The starting design is a nanobody of 118 residues, and its target is a Rho-binding antiterminator from Paraglaciecola, or possibly one domain of it.

Target sequence: MEVNKGIACDLYDYLEIACMYRYQIRLILKSGEVLLGVPKTTVIEDKKELLLLECGSNQRQKIATLNLKTMEVLTANAKFTRIEF

Starting nanobody: QVQLQESGGGLVQAGGSLRLSCAASGTTFSIIWGGWYRQAPGKERELVAGIFIGGSTNYADSVKSRFTISRDNAKNTVYLQMNSLKPEDTAVYYCAAYLDDGSTIRYWGQGTQVTVSS

Computed backbone of the complex, before any changes:
């Protein structure tokens, strides 16, 4: 996964901030799939980095960070509002 | 065709209250995220409150403790209760929503004016 050095933080920093502050987010995957939830943390499983997203009613999804296309932040006064991966 | 229908705006004295409503019509799909934005003259539109279908909420610092966002899933409606209003709250308020209709579109209402006089 390539980090965009032209932005104030690298792409992993944005995911870490969203997890830390428990932002409400909307993810668009490269597949076109759309997910809404609160990111919890990232983990490594089978040599892949996965984002753990809590999607209401205690349901969690594991999303390969390689598959992320867009993250929109739906929390007011967030440090950022939209990240393209 | 999906429409977000806003109501409840108007003129109110400082310290007063208003309740905004936003109903999704033209669809059978539920609101999975609803939000209220506002835009004062000469300023950028800002998110003031958001709510997920599961009920979790967030608020801008400038309205925290005075505004309450809520939802009625049976009516597919999102509300903004605005208490202790200040002249600084004067703005056009816009409802926005994502539906569980598989689209990537953020739907918007037409806006409702809220004017708080001193």
């Amino acid at each position: 996964m390539e980090v965009n050095k032209g932005i104030a933080c690298d792409l992993y920093d944005y995911l870490e901030i969203a997890c830390m502050y428990r932002y409400q987010i909307r993810l668009i995957l490269k597949s076109g799939e759309v997910l809404l939830g609160v990111p919890k943390t990232t983990v490594i499983e089978d040599k892949k980095e996965l984002l753990l997203l809590e999607c209401g009613s205690n349901q969690r999804q594991k999303i390969a960070t390689l598959n992320l296309k867009t993250m929109e932040v739906l929390t007011a006064n967030a440090k950022f509002t939209r990240i393209e991966f | 065709q999906v429409q977000l229908q806003e109501s409840g705006g108007g003129l109110v004295q400082a310290g007063g209250s208003l309740r905004l409503s936003c109903a999704a019509s033209g669809t059978t799909f539920s609101i999975i995220w609803g939000g209220w934005y506002r835009q004062a003259p000469g300023k950028e539109r800002e998110l003031v409150a958001g709510i997920f279908i599961g009920g979790s909420t967030n608020y801008a610092d400038s309205v925290k403790s005075r505004f309450t966002i809520s939802r009625d899933n049976a009516k597919n409606t999102v509300y903004l209760q605005m208490n202790s209003l200040k002249p600084e709250d004067t703005a056009v308020y816009y409802c926005a929503a994502y539906l569980d209709d598989g689209s990537t579109i953020r739907y918007w209402g037409q806006g409702t004016q809220v004017t708080v006089s001193s």

Numbering runs sequentially along each chain, without an antibody scheme. All structures and binding effects here come from computation rather than measurement.

The nanobody sits across several target strands and neighbouring loops. In CDR1, I32 rests on target L36 and W33 on target L74. In CDR2, F52 covers target Q24, L36 and G37, while S56 and N58 hydrogen-bond to Q24. N58 and framework residues L47 and D61 meet the target loop from L74 to N77. In CDR3, Y98, T104 and R106 engage target R26, E72 and L74. Each step makes substitutions in the nanobody and is compared with the running best, initially this design.

## Step 1: G50K+Y59N

What happens when two CDR2 positions change in G50K+Y59N? Predicted affinity is far lower, and the starting design stays. Beforehand, G50 grazes target Q24, and Y59 grazes target A76 and N77. The variant has no reliable pose. A long, charged lysine may not fit where glycine sat, but either substitution could be responsible.

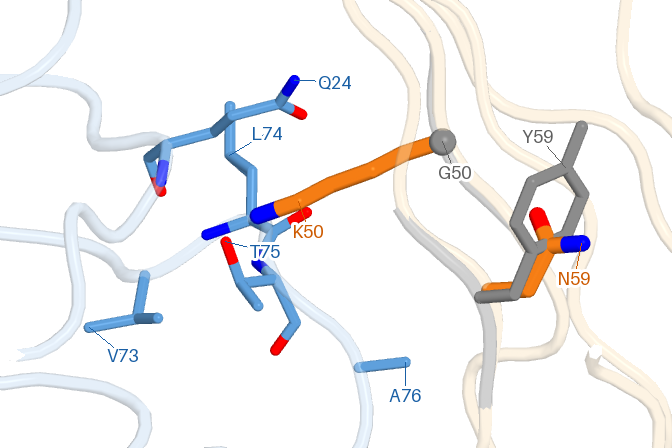
G50K+Y59N is laid onto the earlier pose near target Q24 and A76, with old side chains gray, new ones orange and target residues blue. The close-ups each come from a single predicted structure, whose polar contacts are dashed; the text follows the consensus of the predictions, so the two can differ.

## Step 2: F52V

How does F52V, a smaller hydrophobic residue in CDR2, fare? It is predicted to be beneficial and becomes the running best. Valine keeps phenylalanine's packing on target Q24 and L36 but gives up G37. Nanobody W33 gains packing on L36, and N58 on Q24, while hydrogen bonds from S56 to Q24 and from the T104 backbone to target R26 disappear. Removing the rigid ring may let its neighbours settle closer.

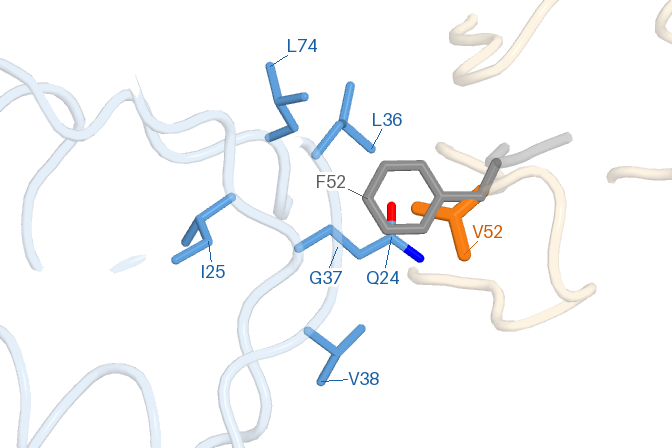
F52V is shown with target Q24, L36 and G37.

## Step 3: V52T

What does a hydroxyl do at the same position, in V52T? The variant is inferior by the score, so valine stays. Threonine has nearly the same shape and still lies against target Q24, but it loses L36. That leucine probably favors a nonpolar partner.

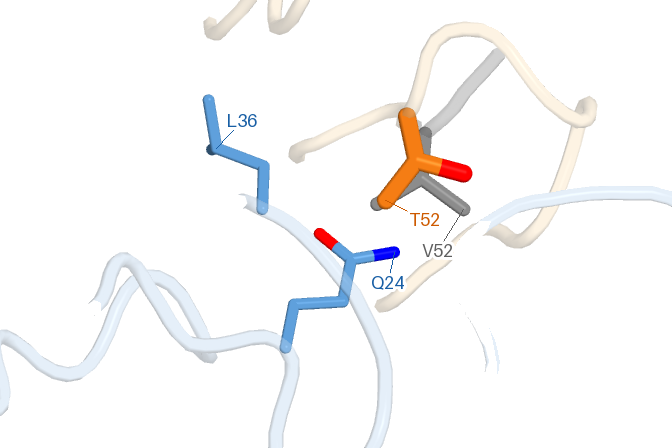
V52T is shown with target Q24 and L36.

## Step 4: I51T+R106K

What comes of I51T+R106K, in CDR2 and CDR3? Predicted affinity is higher, and both substitutions are carried forward. I51 only brushes target Q24, and T51 has no lasting contact. K106 keeps arginine's salt bridge to target E72.

Elsewhere, nanobody Y98 gains packing on E72, T104 packs against target I28, and the S103 backbone hydrogen-bonds to target R26. Hydrogen bonds from W33, N58 and the S56 backbone to Q24 are lost. Contact thus shifts toward CDR3, though this step alone cannot credit either substitution.

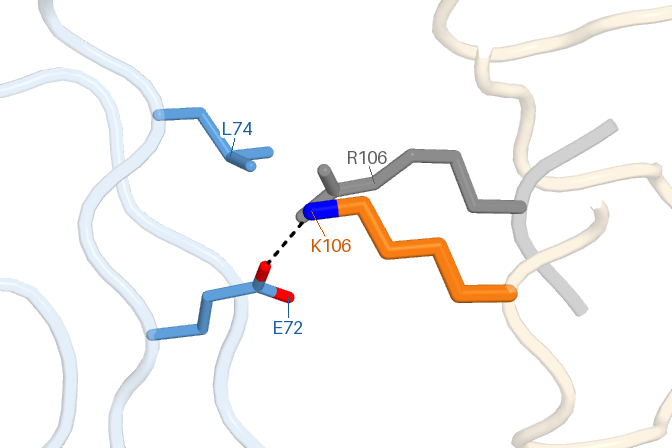
R106K is shown with target E72 and L74.

## Step 5: T104S

Does removing a methyl group from CDR3 with T104S matter? It is predicted to be neutral, and the running best keeps threonine. Packing on target I28 gives way to glancing contacts with R26, I28 and V34, which suggests that this packing contributes little.

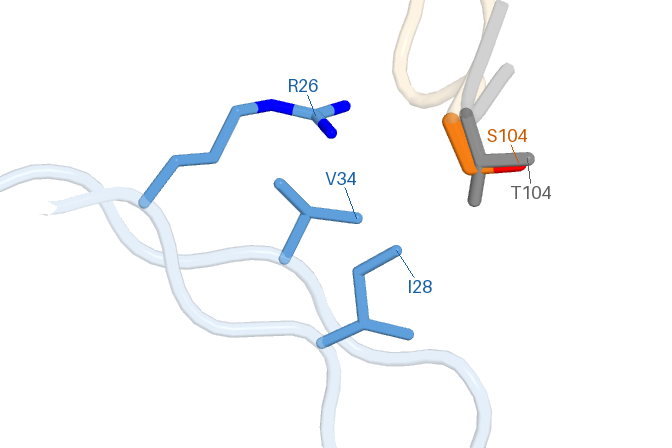
T104S is shown with target R26, I28 and V34.

## Step 6: Y98T

What is the effect of Y98T in CDR3? It is predicted to be strongly deleterious and is dropped. Tyrosine lies against target R26, E72 and L74 and hydrogen-bonds to E72. With threonine, no dependable pose emerges. Its short side chain probably supplies neither the ring's broad surface nor the reach to E72.

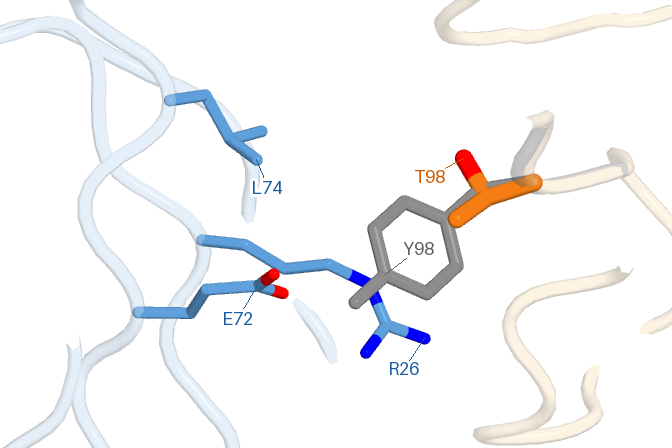
Y98T is laid onto the earlier pose with target R26, E72 and L74.

## Step 7: K106R

What if K106R restores the original CDR3 arginine? Predicted affinity is lower, so lysine stays. Both residues form the salt bridge to target E72, but with arginine, nanobody Y98 no longer packs on E72. The slimmer lysine may leave tyrosine more room. This reversal supports a contribution from R106K in step 4, while the effect of I51T remains unknown.

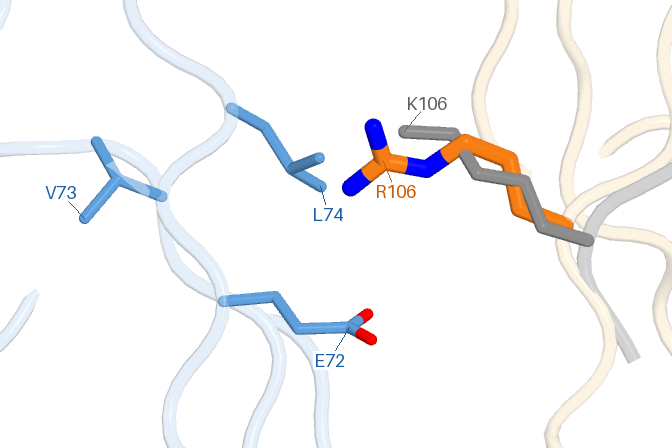
K106R is shown with target E72, V73 and L74.

## Step 8: I32Y+Y98E

How does I32Y+Y98E, spanning CDR1 and CDR3, compare? It is far inferior by the score, and neither substitution is kept. I32 normally rests on target L36, and Y98 on target R26, E72 and L74. The variant cannot be placed with confidence. Glutamate removes the ring and may be repelled by E72, but the effect of I32Y cannot be separated out.

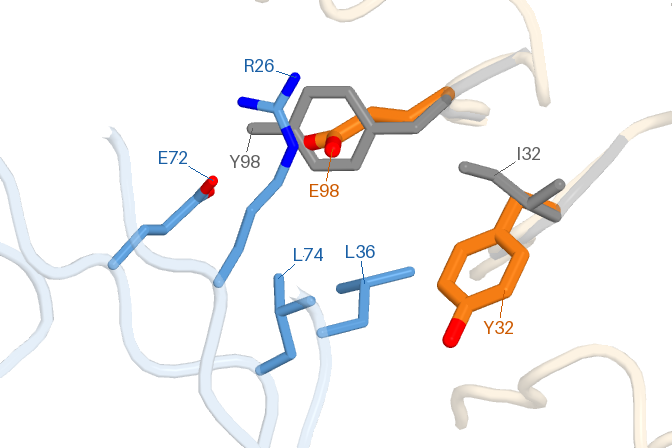
I32Y+Y98E is laid onto the earlier pose with target R26, L36, E72 and L74.

## Step 9: T104N

What does an amide in CDR3 do, with T104N? Predicted affinity is about the same, and threonine remains. Asparagine trades packing on target I28 for a hydrogen bond to target R26. Together with the serine result, this suggests that the position tolerates several small polar residues.

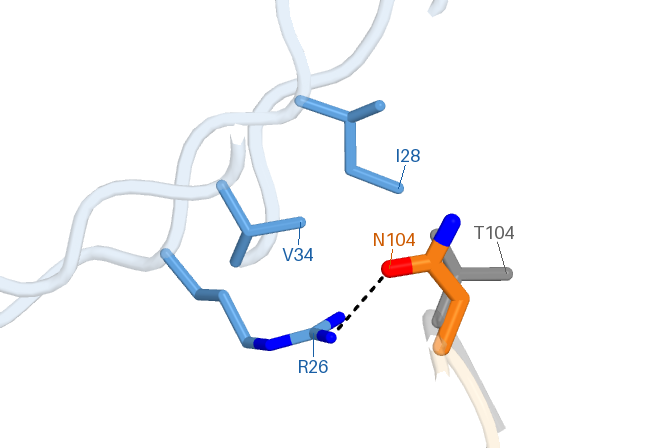
T104N is shown with target R26, I28 and V34.

## Step 10: Y98Q

How does an uncharged amide fare in CDR3, with Y98Q? Predicted affinity is much lower, and the running best is unchanged. Tyrosine's contacts with target R26, E72 and L74 give way to an uncertain pose. Glutamine is fairly long and can donate hydrogen bonds, so those properties seem insufficient without the ring.

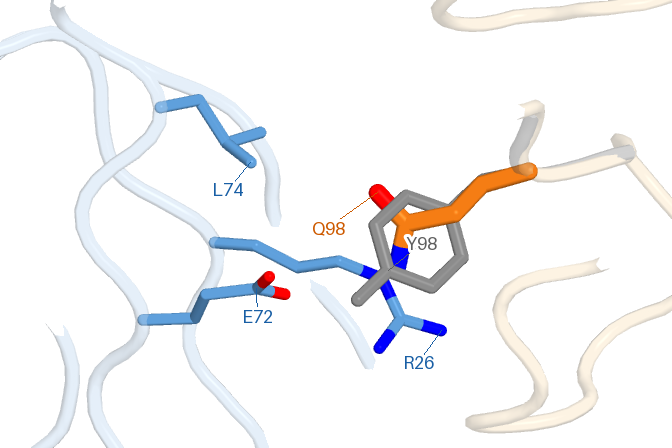
Y98Q is laid onto the earlier pose with target R26, E72 and L74.

## Step 11: I53R

What follows from adding a positive charge to CDR2 with I53R? The substitution is predicted to be deleterious, so isoleucine stays. Neither residue makes steady contact with the target, and the contacts do not explain the result.

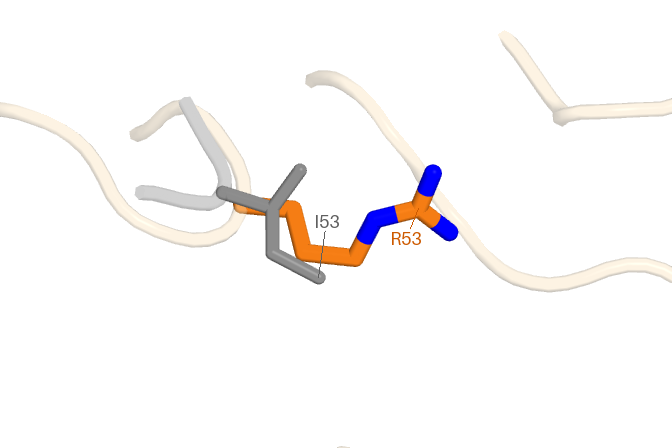
I53R is shown with no target residue close enough to draw.

## Step 12: Y59W

What does a larger aromatic residue do in CDR2, with Y59W? The variant is far inferior by the score and is discarded. Y59 only skims target A76 and N77, yet tryptophan leaves no trustworthy pose. Such light contacts do not account for the loss. One possibility is that tyrosine helps position neighbouring N58, which hydrogen-bonds to the target backbone.

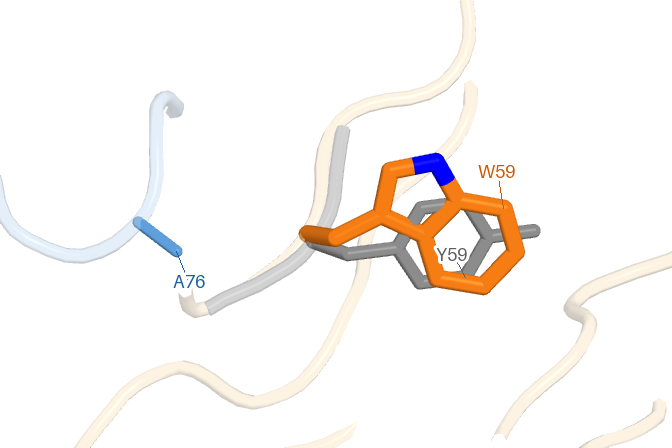
Y59W is laid onto the earlier pose beside target A76.

## Step 13: V52L

What does one more carbon do in CDR2, with V52L? Predicted affinity is higher, making this the running best. Since step 4, valine has had only light contact with target Q24 and L36. Leucine packs against both and reaches G37.

Hydrogen bonds to Q24 return from nanobody W33 and from both the backbone and side chain of S56, while the S103 backbone bond to target R26 is lost. Leucine appears to offer phenylalanine's reach without its rigid bulk.

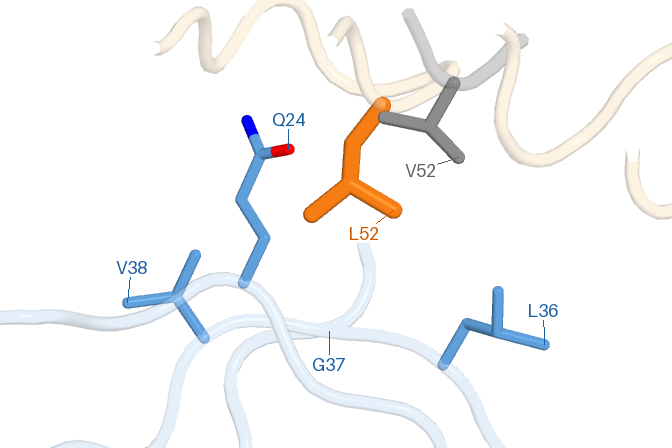
V52L is shown with target Q24, L36, G37 and V38.

## Step 14: Y98S

How does Y98S in CDR3 fare in this setting? It is predicted to be highly deleterious, and tyrosine is retained. Y98 now packs on target R26, L36, E72 and L74 and hydrogen-bonds to R26 and E72. Serine yields no credible pose. It keeps a hydroxyl, but presumably too near the backbone to reach those partners.

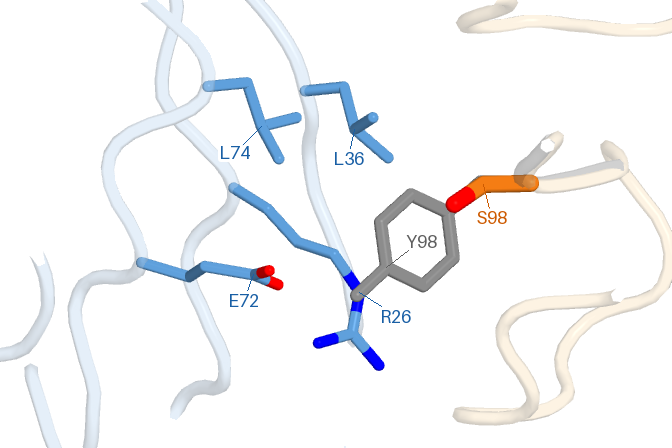
Y98S is laid onto the earlier pose with target R26, L36, E72 and L74.

## Step 15: W33F+S103N

What results from W33F+S103N, in CDR1 and CDR3? Predicted affinity is far lower, and both are set aside. W33 lies on target L36 and L74 and hydrogen-bonds to Q24, whereas S103 just brushes target V34. The variant's pose is unresolved. Phenylalanine lacks tryptophan's ring NH and some of its surface, making W33F the likelier cause, although neither substitution is tested alone.

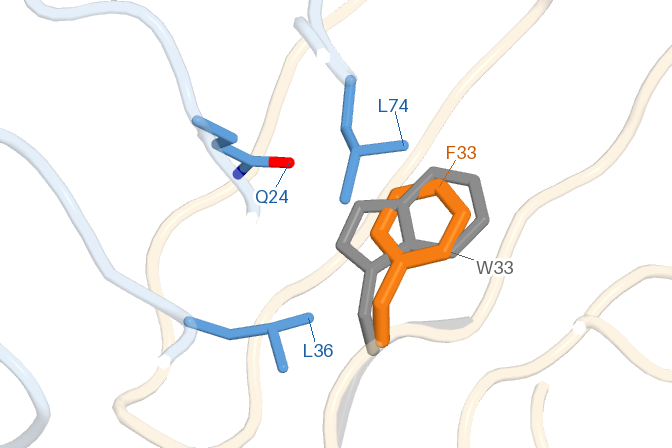
W33F is laid onto the earlier pose with target Q24, L36 and L74.

## Step 16: L52H

How does a polar ring in CDR2 compare, with L52H? It is much inferior by the score, so leucine stays. Leucine covers target Q24, L36 and G37, while histidine gives no settled pose. Phenylalanine holds a pose here, so a ring alone is unlikely to be the problem. As with threonine, polarity beside L36 is the more plausible cause.

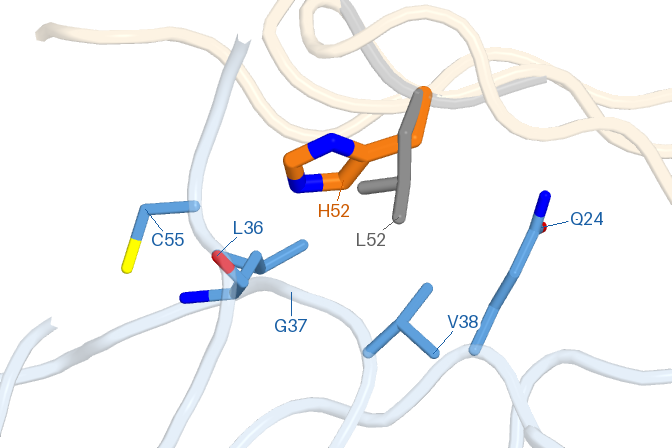
L52H is laid onto the earlier pose with target Q24, L36 and G37.

## What the target favors

The overall best is the design from step 13, which differs from the start by I51T+F52L+R106K. Its predicted affinity is far higher, and its interface is modelled with confidence.

Final nanobody: QVQLQESGGGLVQAGGSLRLSCAASGTTFSIIWGGWYRQAPGKERELVAGTLIGGSTNYADSVKSRFTISRDNAKNTVYLQMNSLKPEDTAVYYCAAYLDDGSTIKYWGQGTQVTVSS

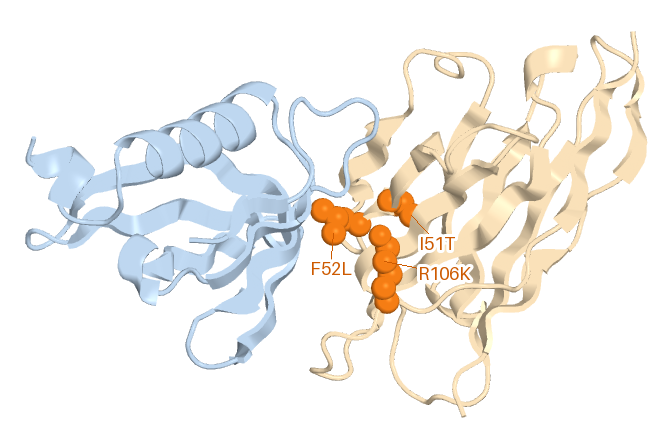
The whole final complex is shown with the target pale blue, the nanobody pale orange and side chains that differ from the start as orange spheres.

The predictions favor hydrophobic cover over target L36 and L74, bordered by polar contacts to Q24, R26 and E72. Nanobody position 98 favors tyrosine, whose ring and hydroxyl serve both needs. Position 52 favors an aliphatic side chain, with leucine the best tried. At 106, lysine is preferred to arginine for pairing with E72, while 104 accepts threonine, serine or asparagine.

W33, S56 and N58 hydrogen-bond to target Q24, I32 rests on L36, and L47, N58 and D61 hold the target loop from L74 to N77. These contacts look worth preserving, though none of these nanobody residues is varied alone.

The predictions argue against polar residues at 52, nonaromatic polar residues at 98, arginine at 53 and tryptophan at 59. The last two show that even positions with little or no target contact can matter to predicted affinity.